Biochemist: How does our starting minibinder, 63 residues long, sit on RclR, the RCS-specific HTH-type transcriptional activator from Burkholderiaceae?

Target sequence: MCLAAFADVFALHLARRYGHDADTREAGTSLTQPKLSVVEHFIHEHIAENIHIEHLAALLHMSPSHFARAFKNATGHPPHLYLITERLRLAQSMLSEGSLPLIDIAARAGFQTQQHFTEVFHRYAGCTPRAFRLAHHRPTIR

Starting design: MSERELEDFLDGYFSDAELEELLRALRGGSRRELRRFFSLYPDDGLPEHAKRAVMDWVERNAQ

Predicted structure:
């Protein structure tokens, strides 16, 4: 259950990045690859901060509603789900590779509270962050 | 704005599944269900414009 849900999330994310690069045909309401790259870079650079859609839209000189539609057409996800997916990927990496307390992982991944982090993680991953760590944490040598 | 115009405005802000749930709550006229739906987005972040548009539409069509 937990492993399968995470594999599906990662596979979808990778397919979006590589599949869209290879065959982007504009239908008049989609983002070009350069514009998408600007937004993805901004999200990555500011992932631990509160990200407002008007800031993303302003990077591309678009209205928020036009941006949201174009982004969804280009990536298959509305901006908030894309952001959640990126934050969960980062949190998953920290859960697997370290022993940071859950409250610190939540903050570093950009979640307002540990409670919100746990709820969102469970909703999209199908298990709690603690359960994920127990299943995937790699013991250090020693 | 009409309900149709609101739907078109919302299309980019939500997944199809989220939009279906939101529109069901709107059509049922339940402010409680709308608040429950938006409680999943406590962050001032990406869905804020959509939330505001929905609440504005509800207020204009309440009386």
């Amino acid at each position: 259950m937990c492993l399968a849900a995470f594999a599906d999330v990662f596979a979808l994310h990778l397919a979006r990045r590589y599949g869209h690069d290879a065959d982007t045909r504009e239908a008049g309401t989609s983002l070009t690859q350069p514009k998408l790259s600007v937004v993805e870079h901004f999200i990555h650079e500011h992932i631990a901060e509160n990200i407002h859609i008007e800031h993303l839209a302003a990077l591309l000189h678009m209205s928020p509603s036009h941006f949201a539609r174009a982004f969804k057409n280009a990536t298959g996800h509305p901006p908030h789900l894309y952001l959640i997916t990126e934050r969960l990927r980062l949190a998953q990496s920290m859960l697997s590779e370290g022993s940071l307390p859950l409250i610190d992982i939540a903050a570093r991944a950009g979640f307002q509270t540990q409670q919100h982090f746990t709820e969102v993680f469970h909703r999209y991953a199908g298990c709690t962050p603690r359960a994920f760590r127990l299943a995937h944490h790699r013991p250090t040598i020693r | 704005m009409s309900e149709r115009e609101l739907e078109d405005f919302l299309d980019g802000y939500f997944s199809d599944a989220e939009l279906e749930e939101l529109l069901r709550a709107l059509r049922g006229g339940s402010r409680r269900e709308l608040r429950r739906f938006f409680s999943l987005y406590p962050d001032d972040g990406l869905p804020e414009h959509a939330k505001r548009a929905v609440m504005d539409w509800v207020e204009r069509n309440a009386q």

Structural biologist: All the structures and binding outcomes we discuss are computed, and none is measured. The binder's first helix sets Y13 against target I53, S65 and A68, while its acidic D11 and D16 pair with target K72. Binder F14, E18, Y41 and L46 gather around target H80, with Y41 and L46 coming from the loop between the third and fourth helices. This is our initial baseline.

Biochemist: What happens with the loop substitutions D44S and L46T?

Structural biologist: The prediction is essentially unchanged. S44 rests against target N50, replacing a backbone hydrogen bond to target H52. The smaller, polar threonine gives up leucine's packing against target I51, I53, H80 and L83. The contacts don't explain why that costs so little. We keep the baseline.

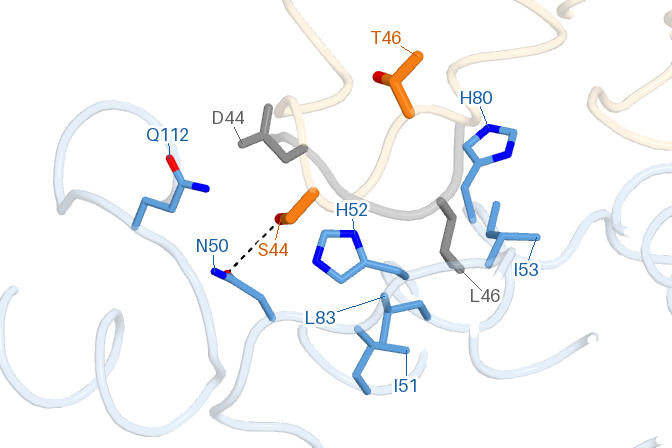
D44S and L46T, with old side chains gray, new ones orange, and target residues including N50, I53 and H80 blue. Each close-up shows one of several predicted models, with close polar atoms joined by dashes; some don't hold up in repeat predictions, and the text doesn't count them.

Biochemist: How about F14L with D16E?

Structural biologist: This step also comes out level and is not kept. Just after the first helix, L14 preserves the backbone hydrogen bond to target K72 but loses the ring's contact with target H80. In the second helix, the longer E16 retains the charge but only grazes K72, suggesting that this salt bridge is dispensable.

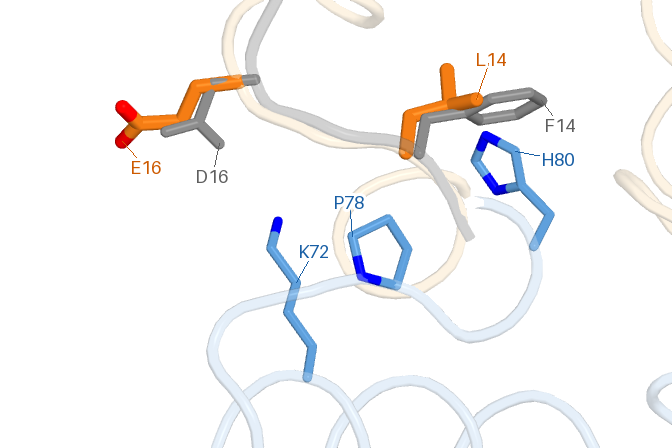
F14L and D16E beside target K72, P78 and H80.

Biochemist: And L26V, D43N and K51R?

Structural biologist: Predicted binding is about the same, so the baseline stays. Binder positions 26 and 51, in the second and fourth helices, make no lasting target contact before or after. In the loop, D43 only brushes target N50 and Q112, so little is lost when asparagine drops those contacts.

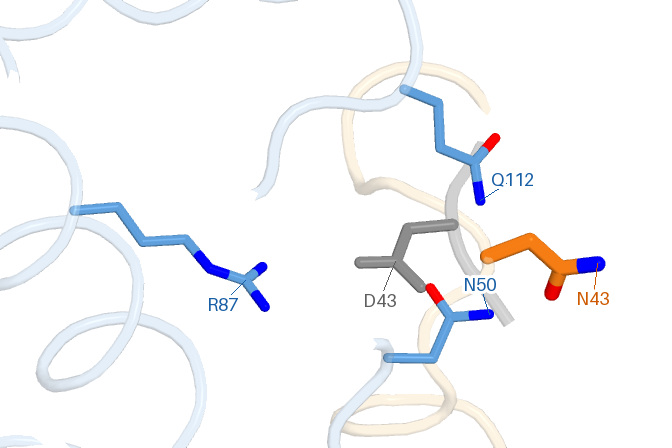
D43N near target N50, R87 and Q112.

Biochemist: What do F14W and H49K do?

Structural biologist: That variant is predicted to bind more weakly. In the baseline, F14 lies against target H80, while H49, in the fourth helix, hydrogen-bonds to target E54 and touches P64. The variant cannot be placed reliably. Tryptophan may be too bulky, or flexible lysine a poor stand-in for the histidine ring.

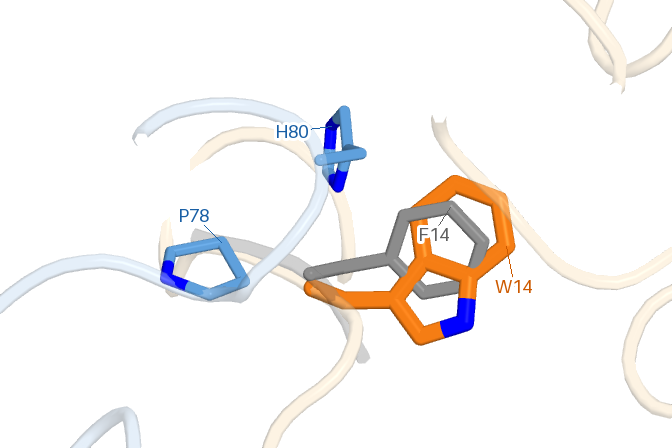
F14W laid onto the baseline pose, beside target P78 and H80.

Biochemist: What about F14D, E18K and E48Q?

Structural biologist: They come out far behind in the prediction, with no dependable binding pose. F14D puts a charge where a ring meets target H80, and E18K reverses the charge of a second-helix residue that hydrogen-bonds to the same histidine. Either could be costly. Binder E48 has no stable contact to lose.

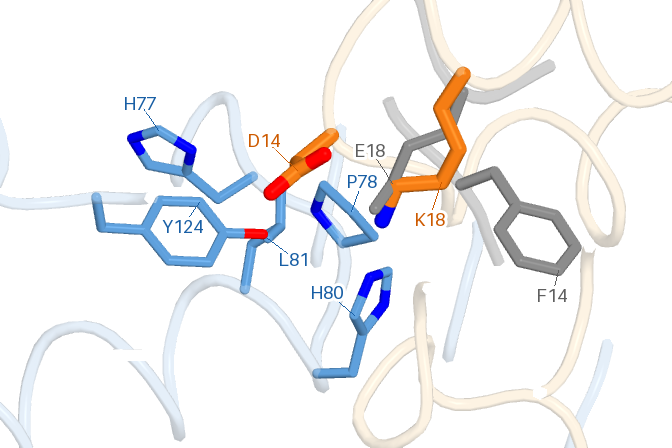
F14D and E18K laid onto the baseline pose, near target P78, H80 and L81.

Biochemist: How does D43N fare with P47V?

Structural biologist: This pair is predicted to bind much more tightly and becomes the baseline. V47 packs against target H80, where proline has no lasting contact, and N43 just skims target N50. Binder G45 gains a backbone-to-backbone hydrogen bond with target I53, although binder Y13 loses its backbone bond to H80. Removing proline's constraint may let the loop settle along the target. Since D43N appeared in an earlier neutral step, P47V is the likelier cause, though it is not tested alone.

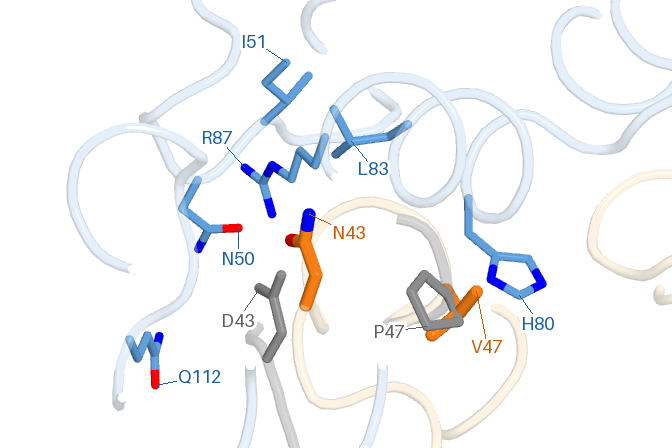
D43N and P47V with target N50, H80 and Q112.

Biochemist: From there, what about D11A, G12A and L34I?

Structural biologist: The prediction hardly moves, and none is kept. In the first helix, A11 loses the salt bridge to target K72 but holds the backbone bond, while A12's methyl group meets target A68 and R69. Those effects may cancel. Position 34, in the binder's third helix, has no steady contact either way.

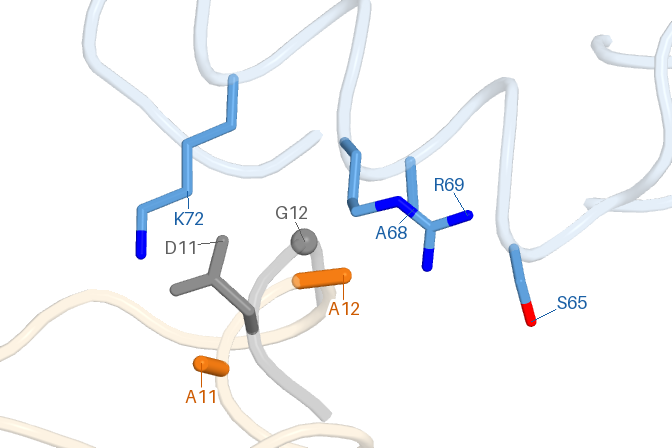
D11A and G12A beside target A68, R69 and K72.

Biochemist: And F14Y, L34I and A62L?

Structural biologist: These come out ahead in the prediction, and all three join the baseline. Y14 keeps phenylalanine's contacts with target K72 and H80 while adding a hydroxyl group, and binder D44 gains a hydrogen bond to H80. Neither I34 nor L62, near the binder's end, engages the target steadily. They could act through the fold, so the credit cannot be assigned.

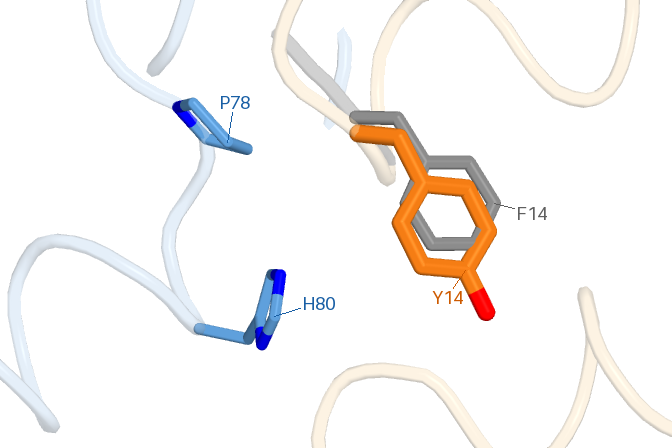
F14Y next to target P78 and H80.

Biochemist: What follows from Y14Q, L19F and L46M?

Structural biologist: Much weaker predicted binding, and no trustworthy pose. Baseline L46 fits among target I51, I53, L56, P79, H80 and L83, a largely hydrophobic pocket that may suit the longer methionine less well. But the binder also loses its ring at 14 and gains bulk at 19, a second-helix position that scarcely reaches target K72, so the cause is unclear.

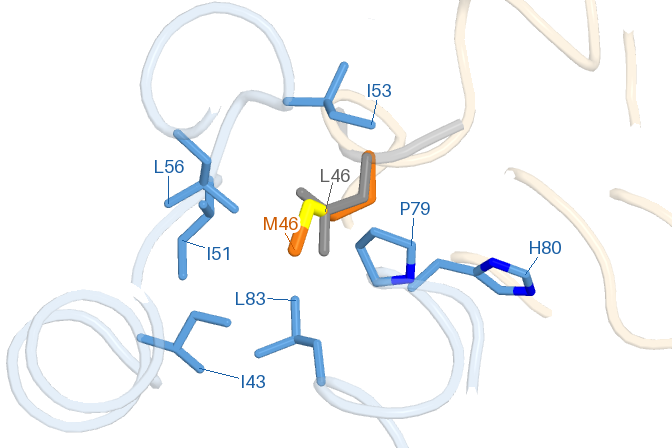
L46M among target I51, I53, L56, P79, H80 and L83.

Biochemist: Suppose we have Y14I, Y41F and G45P?

Structural biologist: The design falls far behind in the prediction, and its pose shifts. I14 no longer packs against target H80, and F41, lacking the hydroxyl, loses tyrosine's hydrogen bond to target Y124. P45 touches target H52 but forfeits glycine's backbone bonds to target N50 and I53. Rigid proline has no backbone NH, which could explain why neighbouring loop bonds disappear too.

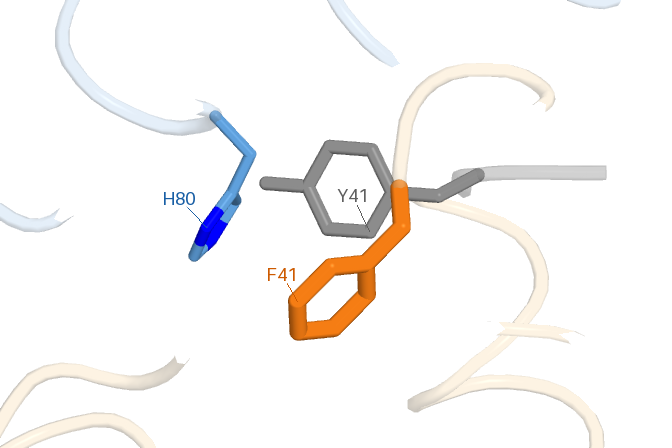
Y41F by target H80, with the old binder laid onto the new pose.

Biochemist: What about P42M and V47N in that loop?

Structural biologist: They are predicted to bind more weakly. M42 lies against target H116 just as proline does, but polar N47 hardly reaches target H80. Losing valine's nonpolar contact is a plausible cause, though the two substitutions are not separated.

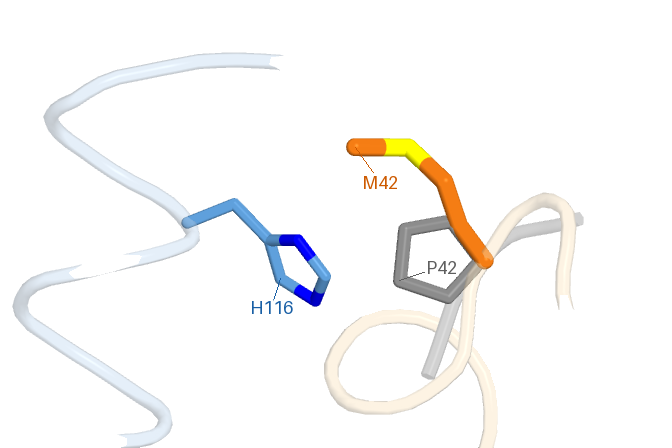
P42M beside target H116.

Biochemist: And Y41F paired with L46S?

Structural biologist: That step comes out behind in the prediction. F41 packs against target I84 and V120 but loses H80 and the bond to Y124. S46 keeps the backbone bond with target I51, yet its packing shrinks to H80. Small, polar serine probably leaves the pocket underfilled, and the missing hydroxyl at 41 may contribute.

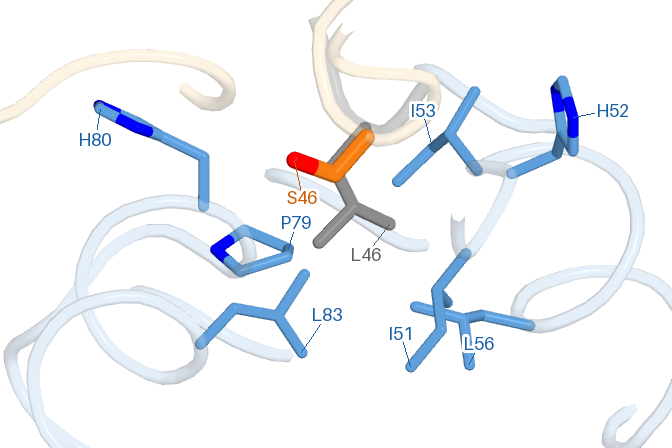
L46S among target I51, I53, L56, H80 and L83.

Biochemist: How do Y13E, N43K and E48I fare?

Structural biologist: Predicted binding is far weaker, and the variant's placement is uncertain. Y13E swaps a ring lying on target S65 and A68 for a charge that is costly to bury. In this baseline, N43 hydrogen-bonds to target Q112 and E48 to target H52, so each substitution puts an interaction at risk.

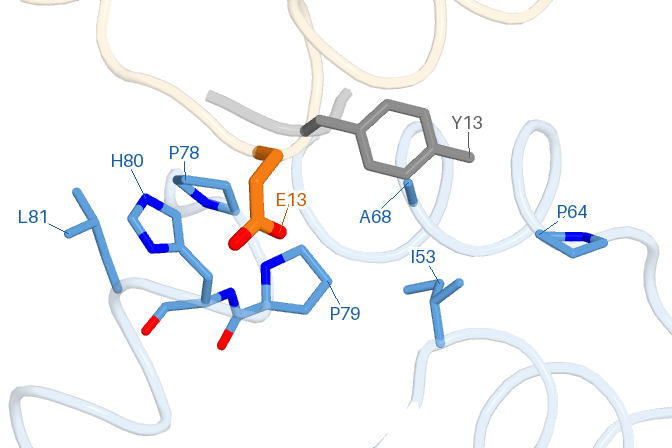
Y13E laid onto the baseline pose, near target I53, P64 and A68.

Biochemist: What happens with F9M and E18Q?

Structural biologist: The pair trails the baseline in the prediction. Binder position 9, in the first helix, makes only glancing contact with either side chain. Q18 keeps the hydrogen bond to target H80 and the contact with L81, but stops packing against H80. Glutamate's charge may matter, or F9 may support the binder's fold; the contacts don't settle it.

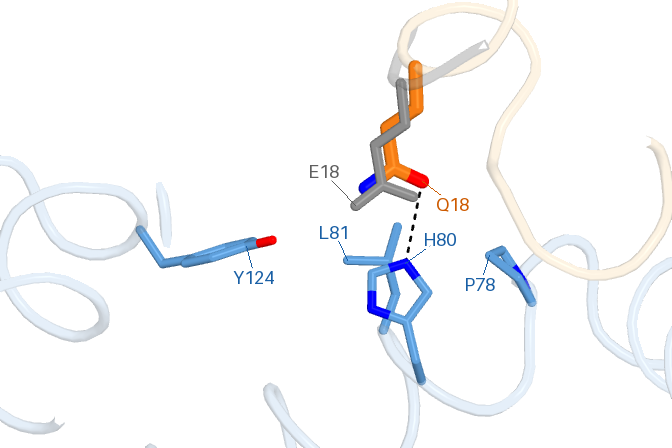
E18Q with target P78, H80, L81 and Y124.

Biochemist: And the neighbours Y14H and S15N?

Structural biologist: They are predicted to bind much more weakly. H14 retains the backbone bond to target K72 but loses the packing against H80, and N15 loosens serine's contact with target P78. The pose shifts, and binder Y41, N43 and D44 lose hydrogen bonds. This short loop may therefore help position the longer one.

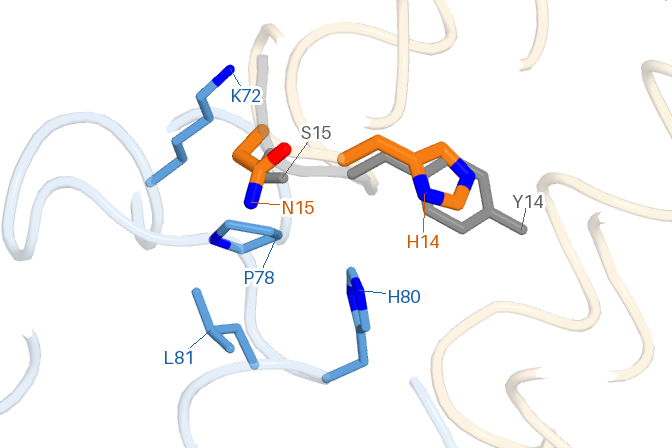
Y14H and S15N beside target K72, P78, H80 and L81.

Biochemist: What about Y13M with E18Q?

Structural biologist: That lands far behind in the prediction, without a reliable pose. Methionine is hydrophobic but lacks the flat ring that Y13 presents to target S65 and A68. The other variant carrying E18Q suffers less, which points toward Y13M without isolating it.

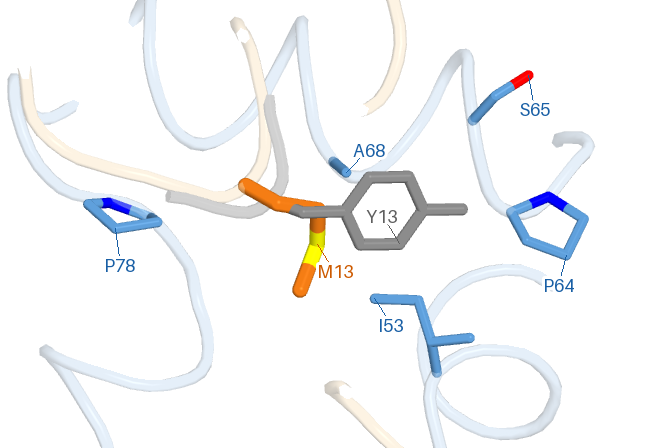
Y13M laid onto the baseline pose, near target I53, S65 and A68.

Biochemist: How about S15M and N43T?

Structural biologist: This variant is expected to bind far more weakly. M15 keeps target P78 and adds L81, but T43 loses asparagine's hydrogen bonds to target N50 and Q112. Binder Y41, D44 and E48 lose hydrogen bonds as well. Extra packing apparently cannot make up for a disturbed loop, whichever substitution disturbs it.

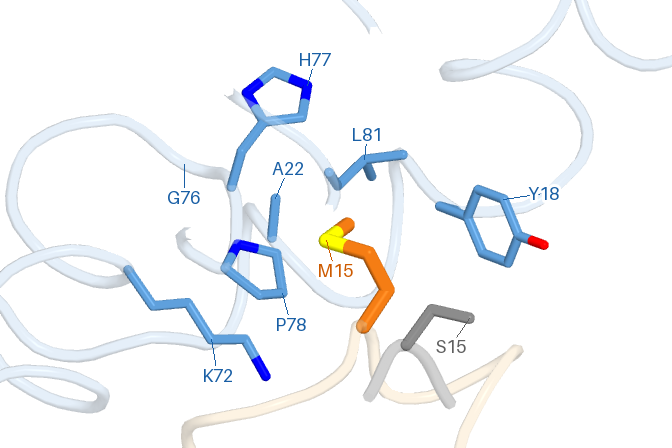
S15M near target K72, P78 and L81.

Biochemist: What do D11G, N43D and D44P give?

Structural biologist: A design that comes out behind in the prediction. D43 trades target Q112 for a salt bridge with target R87 and a hydrogen bond to the backbone of I51. Meanwhile P44 loses the bond to target H80, and G11 the salt bridge to target K72. An earlier neutral step also loses that bridge, so an altered loop or glycine loosening the helix seems more likely.

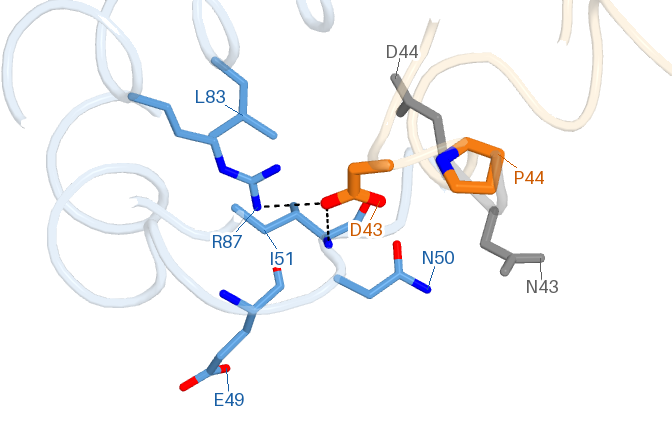
N43D and D44P near target N50, I51 and R87, with the old binder laid onto the new pose.

Biochemist: And Y41W, G45D and V47T?

Structural biologist: They are predicted to bind more weakly. W41 keeps target I84 but loses H80 and Y124, while T47, shaped like valine, still meets H80. D45 holds the backbone bond with target I53 and engages H52, yet binder N43, L46 and E48 lose hydrogen bonds. The loop may have trouble accommodating larger residues at 41 or 45.

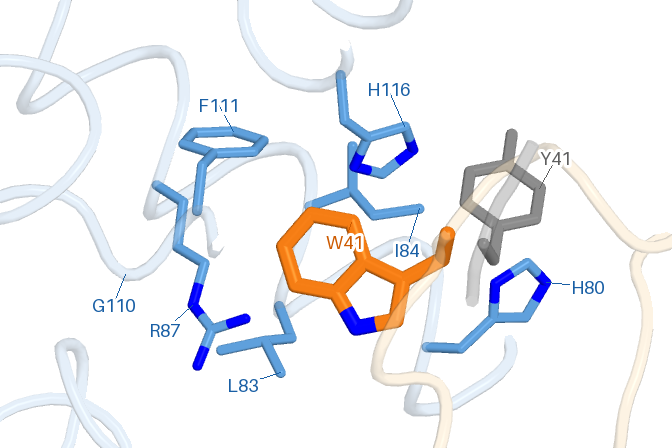
Y41W among target H80, L83, I84 and H116.

Biochemist: Which design is best overall?

Structural biologist: The baseline carrying F14Y, L34I, D43N, P47V and A62L. It is predicted to bind much more tightly than the start, with a confidently modelled interface.

Its sequence: MSERELEDFLDGYYSDAELEELLRALRGGSRREIRRFFSLYPNDGLVEHAKRAVMDWVERNLQ

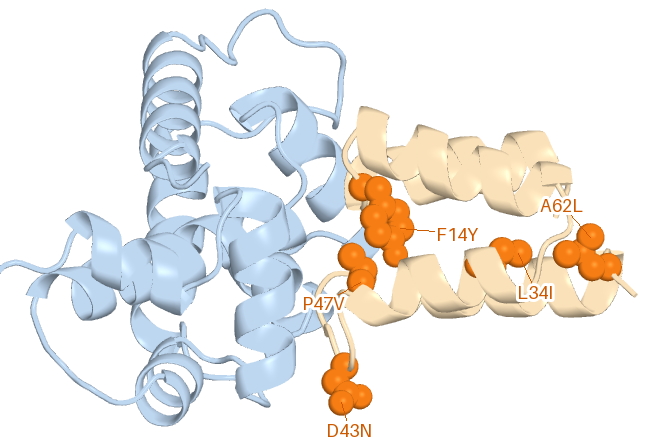
The whole final complex, with the target pale blue, the binder pale orange and side chains that differ from the start as orange spheres.

Biochemist: So what does this target want from a binder?

Structural biologist: The predictions favor surrounding target H80 with binder Y14, E18, Y41, D44, L46 and V47, while the backbone at binder 45 and 46 pairs with target I53 and I51. In that loop, they favor tyrosine at 41 to reach target Y124, asparagine at 43 for target Q112, glycine at 45, leucine at 46 for the hydrophobic pocket, and nonpolar valine at 47. Elsewhere they favor tyrosine rings at 13 and 14 and glutamate at 18. The salt bridges from binder 11 and 16 to target K72 each look more negotiable.

Because substitutions come in groups, these preferences are inferences, and they may depend on context: the starting design tolerates leucine at 14 and threonine at 46. With that caution, the predictions favor avoiding charges at 13 and 14, proline at 44, 45 or 47, polar residues at 47, and any new side-chain contact that comes at the expense of the loop's hydrogen bonds.